Minibinder design against a bacterial SnoaL-like protein

The target is a bacterial SnoaL-like domain-containing protein. The site takes in a short helix running into a glycine-rich loop, a neighbouring helix, and several strands, the last leading into the C-terminal region.

Target sequence: MDELQALIERQRIVDLITELFVSTDRRDWPAVIGCFTPKVQFDMSSLGGAPPAEVAATEIVAGWERGLAPLAAVHHQAGNFQVRLRGDEADVHCYAIASHYLPNPTGRNTRVFVGSYDLGLRAEAGRWRIHAFRFNAKYVEGNLELEKAAAGS

Starting 66-residue minibinder: DDDDDDRLRVFANRLPTDDPDRSYYGVSVWPADADSPPPFFDFTIIPEDDLPPFVRRAIERAARRR

Predicted complex (target, then binder):
């Protein structure tokens, strides 16, 4: 792979990760599923999720659809991309801030997750797909009980 | 109740938060007899004071092992 093609593939990889987060925020679940290989090494244990395991992309996304459904808005911002390209495989480390917004009677309407992702990607038929997905939580701030606060009494 | 401790698997991590007065956990629960991890990723953020007893016992058991 020449240097120009490597630059193009790096941009395509960043574009895929951007599509993942933008599509999640838009609740475009078919587009989110399309960002993954059919089965994914999945690790959200840093936030209390199950231990790392291979999980179907459809099941990952069904869980996100359920978990994010109550929120009025979700916003993912990713940056600080470090891409290691190895032919048709890539490893990416990036920073992310995810803000959850849900108006509620307390007036404390946001919950913010701060951390990083470690992503494994593979090129298939000219398109990059995520086959390994890990979130590394650094801290969470704001109203951690948004849904309970909105349910109210 | 503690009757369900052996039938349920609990994963919990204490979350780093900006609240100096309360501790929070991310918590996932599924059947202990599952041959593989369940496919769900929903964790619930629960303040330490509100932990269900079976979750609290699981956290305490894990802490004693370490």
């Amino acid at each position: 792979m020449d240097e120009l093609q490597a630059l193009i593939e790096r941009q395509r990889i960043v574009d895929l990760i951007t599509e993942l987060f933008v599509s999640t925020d838009r609740r475009d679940w078919p587009a989110v599923i399309g960002c993954f290989t059919p089965k994914v090494q999945f690790d959200m244990s840093s936030l209390g999720g199950a231990p790392p395991a291979e999980v179907a992309a459809t099941e990952i996304v069904a869980g996100w659809e359920r978990g994010l459904a109550p929120l009025a808005a979700v916003h993912h911002q990713a940056g600080n991309f470090q891409v290691r390209l190895r032919g048709d495989e890539a490893d990416v480390h990036c920073y992310a801030i995810a803000s959850h917004y849900l108006p509620n009677p307390t007036g404390r309407n946001t919950r913010v997750f701060v951390g990083s992702y470690d992503l494994g990607l593979r090129a298939e038929a000219g398109r990059w797909r995520i086959h390994a997905f890990r979130f590394n939580a650094k801290y969470v701030e704001g109203n951690l009980e948004l849904e309970k606060a909105a349910a109210g009494s | 109740d503690d009757d369900d401790d052996d039938r349920l698997r609990v994963f919990a991590n204490r979350l780093p938060t900006d609240d100096p007065d309360r501790s929070y956990y991310g918590v996932s629960v599924w059947p202990a007899d599952a041959d593989s991890p369940p496919p769900f990723f929903d964790f619930t953020i629960i303040p330490e004071d509100d932990l269900p007893p079976f979750v609290r016992r699981a956290i305490e058991r894990a802490a004693r092992r370490r």

All structures and binding effects here come from computation, not from experiments.

The binder has three strands joined by loops. Its first two strands lie by target residues 45 to 51, the loop between them follows target residues 138 to 145, and its third strand runs past target L47 and F113. Each round makes changes to the binder and compares the result with the template, the best design so far.

Round 1. The binder carrying L15->R + P16->V + P39->R + F43->R is predicted to bind far worse than the template, which stays. The variant has no reliable placement on the target. In the template, binder L15 and F43 both rest on target L47, P16 on target K138 and Y139, and P39 on target E59. Two charged arginines around a nonpolar leucine are a plausible cause, though no change is isolated.

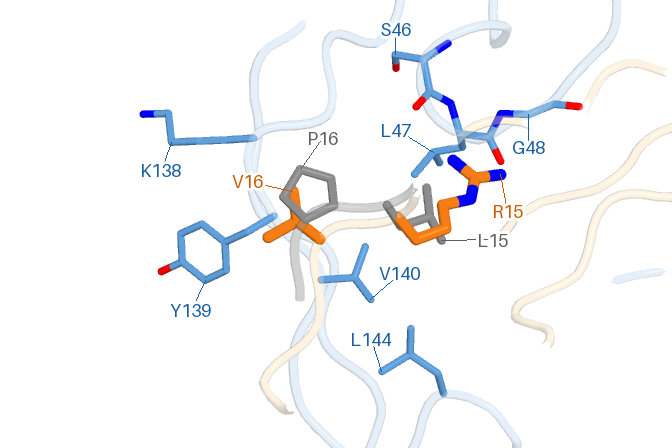
L15->R and P16->V overlaid on the earlier pose near target L47, K138 and Y139, with old side chains gray, new ones orange and target residues blue. In every panel, a dashed line is a polar contact in that particular model; a bond that most other predictions lack is treated as absent in the text.

Round 2. If T17->D + G26->A + F41->L + P47->V is made, the binder is expected to bind far worse, so the template is kept. No dependable pose emerges. Binder T17 normally touches target L144, F41 meets target F42 and V55, and P47 meets target E145, while G26 only grazes the site. Aspartate may be a poor neighbour for that leucine, but any of the four could contribute.

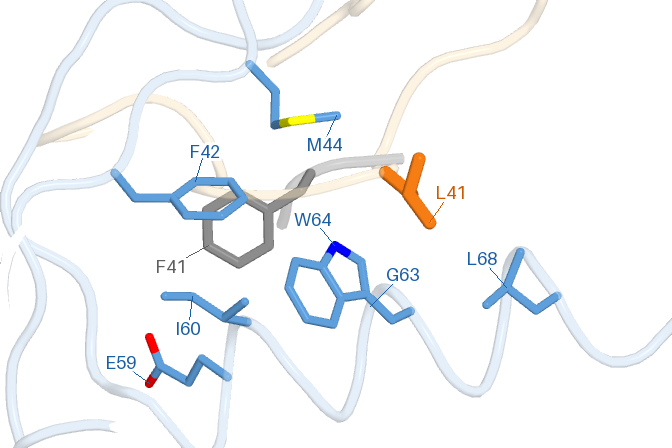
F41->L overlaid on the earlier pose, with target F42, M44 and W64.

Round 3. In silico, the affinity of the F11->W + F40->I + I45->P variant declines, and the template stands. The new contacts are too uncertain to read. Binder F11 lies on target P51, F40 brushes target R66, and I45 covers target F113 and L144. Proline lacks a backbone NH and fits poorly within strands, so it may disturb the binder's third strand.

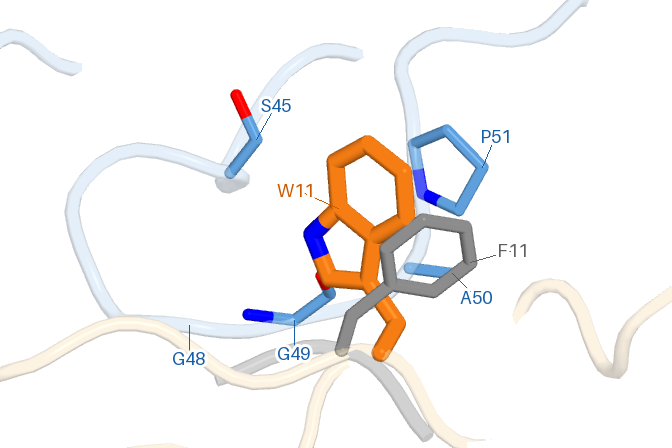
F11->W beside target G49, A50 and P51.

Round 4. Think of N13->D + G26->Q + F40->M + F43->G as a large predicted downgrade; none of it carries forward. The binder's position becomes uncertain. In the template, N13 hydrogen-bonds to the backbone of target S45, and F43 sits against target M44 and L47. Aspartate cannot donate a hydrogen bond as asparagine does, and glycine removes the ring altogether, so either could be costly.

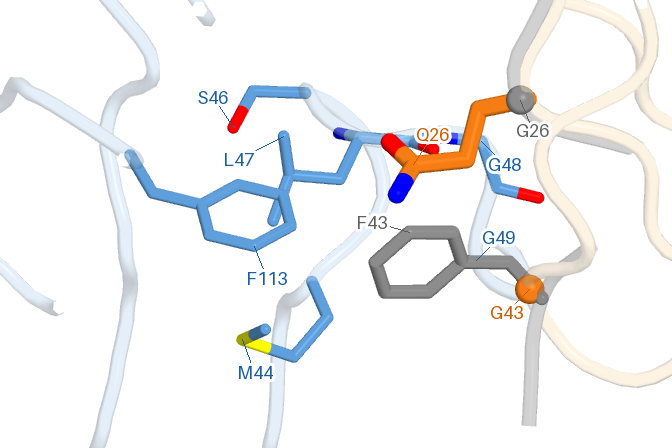
F43->G and G26->Q overlaid on the earlier pose near target M44, L47 and F113.

Round 5. The P16->R + T17->S substitution enhances predicted affinity and becomes the template. Binder R16 keeps the proline's contact with target Y139 and its backbone hydrogen bond with target V140, but no longer rests on target K138. Binder S17 only skims target L144. Elsewhere, binder F11 gains target A50, while S28 and W30 lose their packing on target G49 and P51. These contacts do not clearly explain the gain.

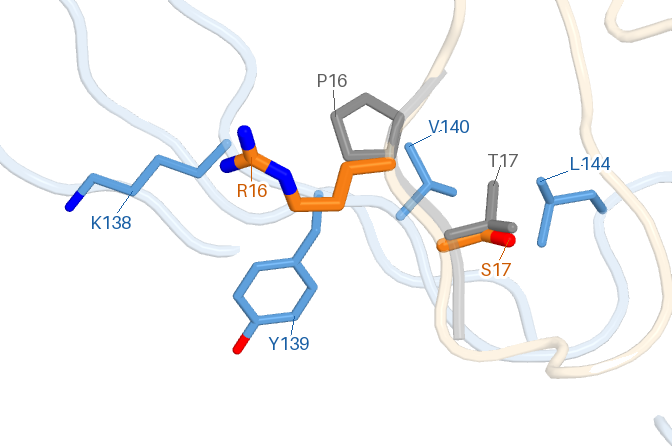
P16->R and T17->S with target K138, Y139, V140 and L144.

Round 6. Incorporating P39->F + F41->A is not expected to alter affinity, and the template is retained. Binder P39 hardly reaches the target, whereas F39 lies against target R66. Binder F41 now touches target G49, and alanine gives this up for a faint contact with target F42. The gain and loss may cancel, or neither may matter much.

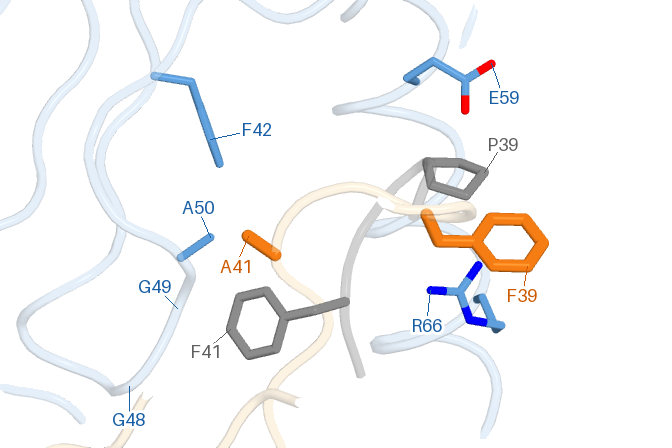
F41->A and P39->F with target F42, G49 and R66.

Round 7. The binder carrying F41->W + F43->H roughly matches the template in predicted binding and is not adopted. Binder residue 41 moves from target G49 to G63. Binder H43 trades packing on target L47 for a hydrogen bond to its backbone and contact with target G48. A ring NH can serve an exposed carbonyl, but the lost nonpolar contact may offset that benefit.

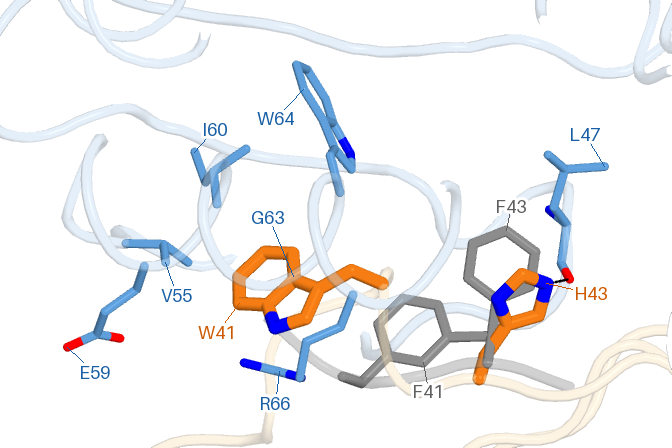
F41->W and F43->H near target L47 and G63, with the old binder laid onto the new pose.

Round 8. If A12->S is made, the binder is predicted to bind about equally well, and the template remains. Both side chains only graze target G48, so the added hydroxyl apparently finds no partner. Binder F41 picks up a contact with target G63, without evident benefit.

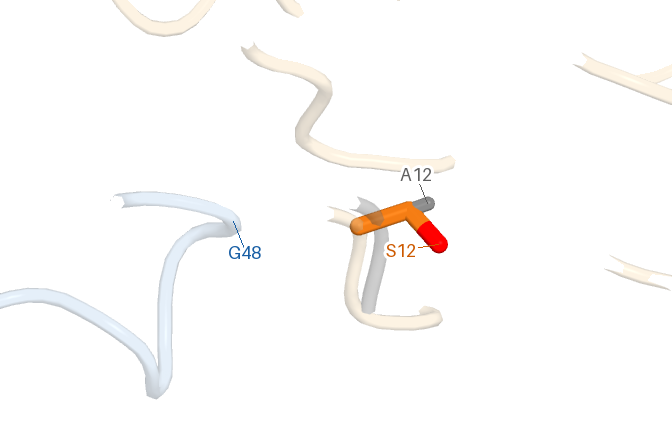
A12->S beside target G48.

Round 9. The F11->A variant's computed affinity is on par with the template, which stays. Binder F11 covers target G49, A50 and P51, and alanine scarcely reaches them. Meanwhile, binder S28 regains target G49, W30 regains target P51, and F41 meets target M44. The ring seems dispensable, perhaps because its neighbours can cover the same loop.

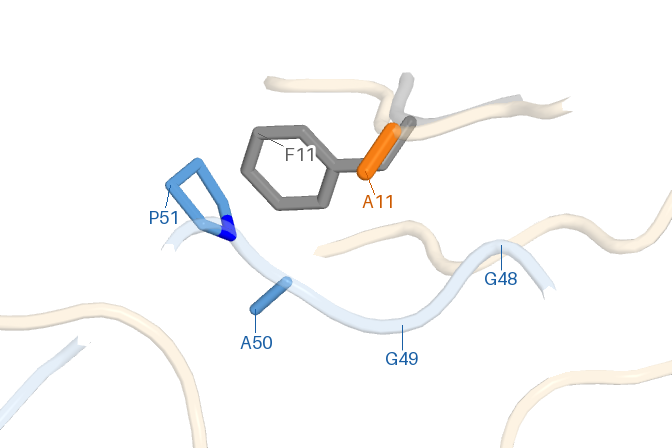
F11->A with target G48, G49, A50 and P51.

Round 10. N13->Y + L15->Y + R16->A + W30->V amounts to a large downgrade in predicted binding and is dropped. No trustworthy complex results. The changes replace binder N13, which bonds to the backbone of target S45, and the side chains resting on target L47, Y139 and A50. Two tyrosines may crowd the short target helix while the smaller residues leave gaps.

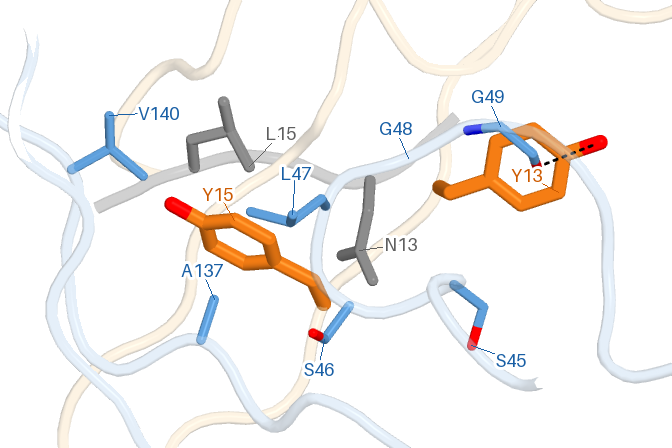
N13->Y and L15->Y near target S45, S46 and L47.

Round 11. The D18->H substitution reduces predicted affinity, leaving the template in place. Binder D18 sits close to the like charge of target E141, but it also hydrogen-bonds to the backbones of target V140 and G142. Histidine lies against target Y139 and E141 and loses both bonds. Those bonds appear to be worth more than relief from the repulsion.

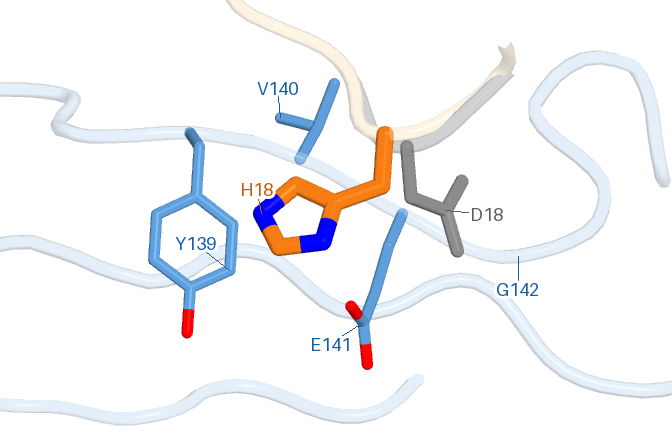
D18->H with target Y139, V140, E141 and G142.

Round 12. Incorporating R16->H + Y24->K is expected to reduce affinity sharply, so the template holds. The variant cannot be placed with confidence. Binder R16 lies on target Y139, and Y24 covers target L144. Lysine is a poor substitute for a broad ring against leucine, which may explain the loss, although the histidine cannot be excluded.

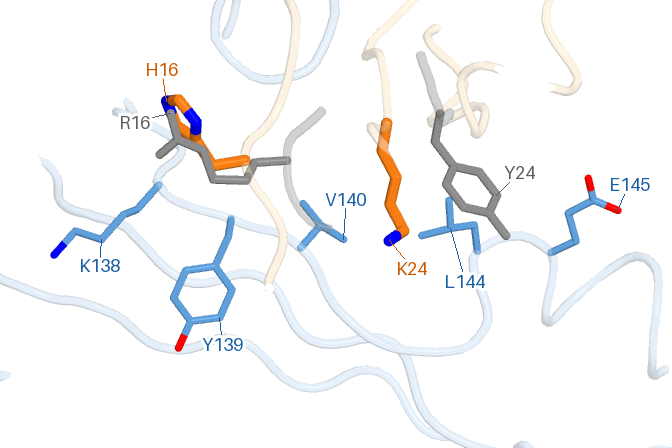
R16->H and Y24->K near target Y139, L144 and E145.

Round 13. The binder carrying P38->A + P39->F + F41->A + F43->W outperforms the template in predicted binding and replaces it. Binder W43 keeps the packing on target L47, adds a hydrogen bond to its backbone, and reaches target F113. Binder A38, F39 and A41 make little or no steady contact. Binder N13 gains a bond to the backbone of target S46, while W30 leaves target A50.

The changes at 39 and 41 are neutral as a pair in round 6, which points to W43, A38 or the combination. Tryptophan is a plausible contributor because it offers both phenylalanine's nonpolar surface and a ring NH like histidine's.

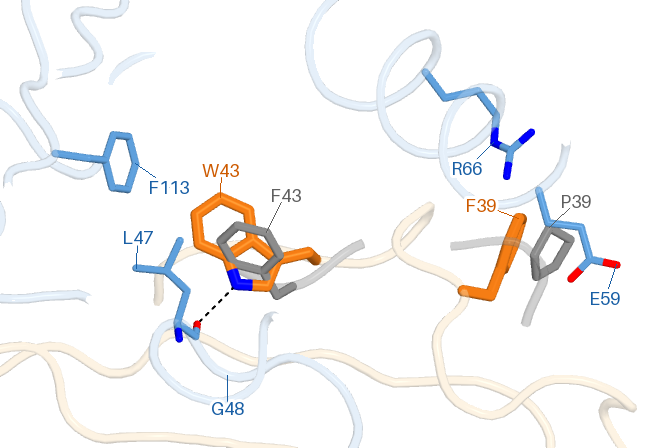
F43->W and P39->F with target L47, R66 and F113.

Round 14. If Y24->T + S28->N + D50->R is made, the binder is predicted to bind far worse, and the template is unchanged. No convincing pose is found. Binder Y24 rests on target L144 and E145, and S28 bonds to the backbone of target G48. Binder D50 lies near target E145 and forms a salt bridge with target K148, so arginine could relieve one repulsion but create another. As in round 12, losing the tyrosine is a suspect.

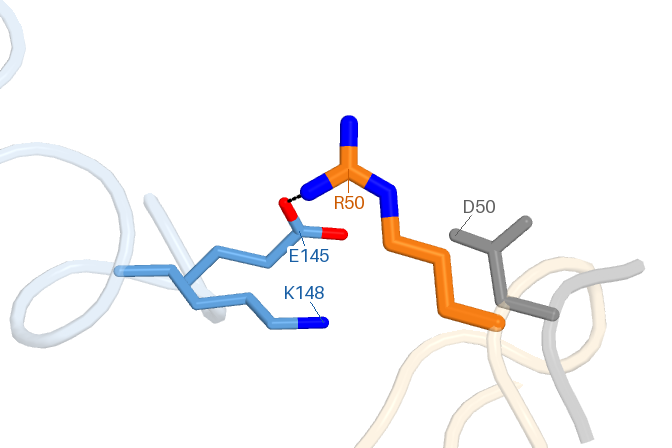
D50->R with target E145 and K148.

Round 15. The F40->P variant's modelled affinity improves, making it the template. Binder F40 lies against target F42 and M44, whereas proline settles on target W64 and G67. Its neighbours engage too: binder P37 meets target A50, F39 meets target L47, and A41 meets target G63. Proline restricts the backbone and packs well on aromatic rings, so it probably sets this loop in a better-fitting shape.

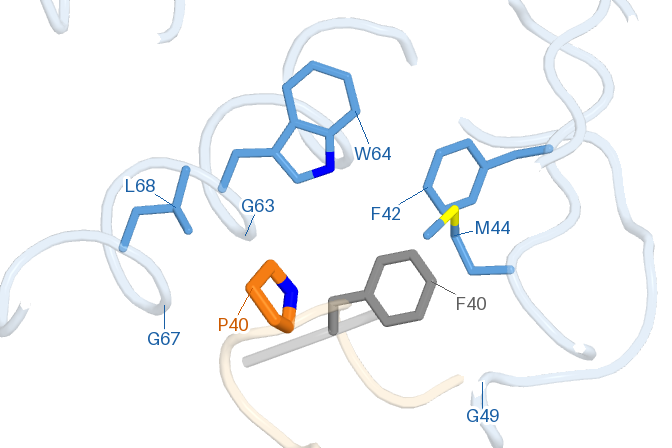
F40->P with target F42, M44, W64 and G67.

Round 16. Think of F11->A + S17->T + S28->Q as a predicted upgrade, and it becomes the template. Binder Q28 keeps serine's backbone pairing with target G48, lies along target G49, and moves its side-chain hydrogen bond from the backbone of G48 to that of A50. Binder T17 restores contact with target L144. Binder A11 touches target G49 in place of A50 and P51, and W30 returns to target A50. The smaller residue 11 may make room for glutamine, but the changes share the credit.

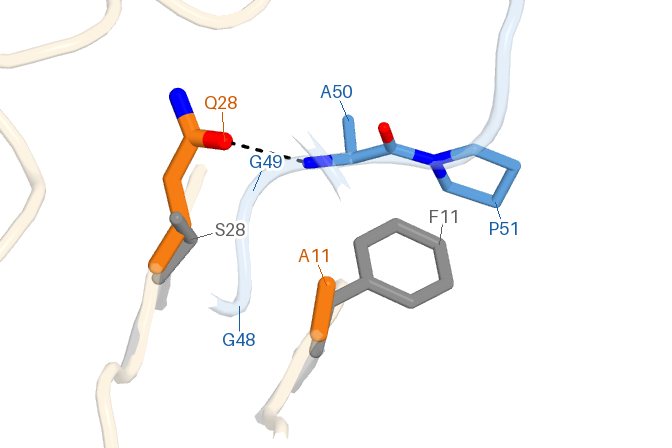
S28->Q and F11->A with target G48, G49, A50 and P51.

Round 17. The Q28->V substitution greatly reduces predicted affinity, and the template is kept. This change alone leaves no reliable pose. Glutamine and the earlier serine both hydrogen-bond to the backbone of the target's glycine-rich loop. Valine's side chain cannot, and its branching may also crowd the pairing with target G48.

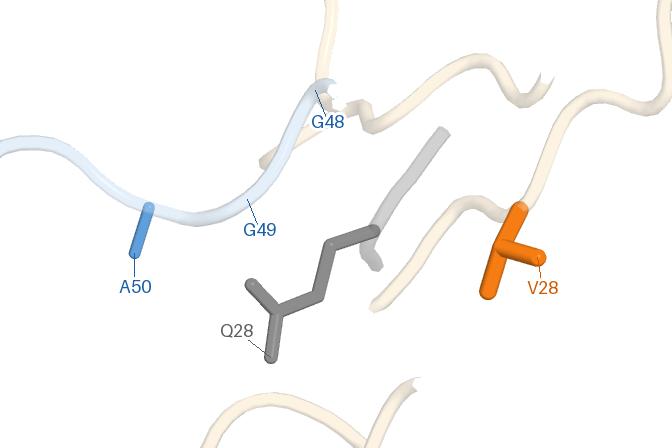
Q28->V overlaid on the earlier pose beside target G48, G49 and A50.

The best design is the template from round 16, which has a confidently modelled interface and is predicted to bind far better than the start. It carries F11->A + P16->R + S28->Q + P38->A + P39->F + F40->P + F41->A + F43->W, with residue 17 back to threonine.

Final sequence: DDDDDDRLRVAANRLRTDDPDRSYYGVQVWPADADSPAFPADWTIIPEDDLPPFVRRAIERAARRR

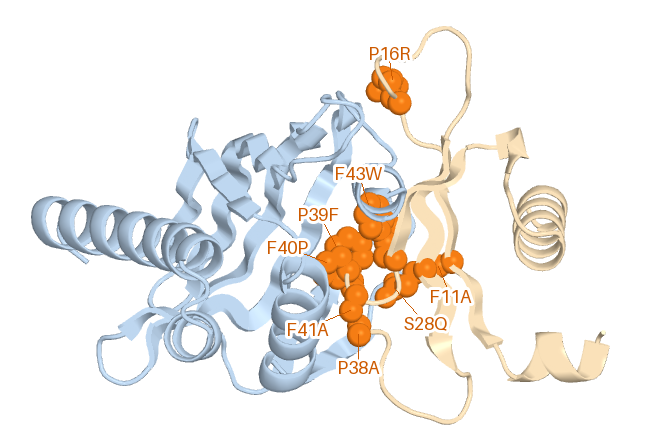
The whole final complex, with the target pale blue, the binder pale orange and side chains that differ from the start as orange spheres.

The predictions favor a binder that hydrogen-bonds to this target's exposed backbone and covers the nonpolar patches beside it. Binder N13 and Q28 supply polar side chains for the target stretch from S45 to A50. Binder R16 and D18 hold the stretch from K138 to G142, and R22 forms a salt bridge with target E145. For nonpolar cover, the predictions favor binder L15, F39 and W43 around target L47, W43 and I45 on target F113, T17 and Y24 on target L144, and P40 on target W64. Alanine suffices at binder positions 11 and 41.

The clearest changes to avoid are valine at binder position 28 and histidine at 18. The predictions also argue against charge at 15 or 43, glycine at 43, proline at 45 and loss of the ring at 24, though these appear only alongside other changes.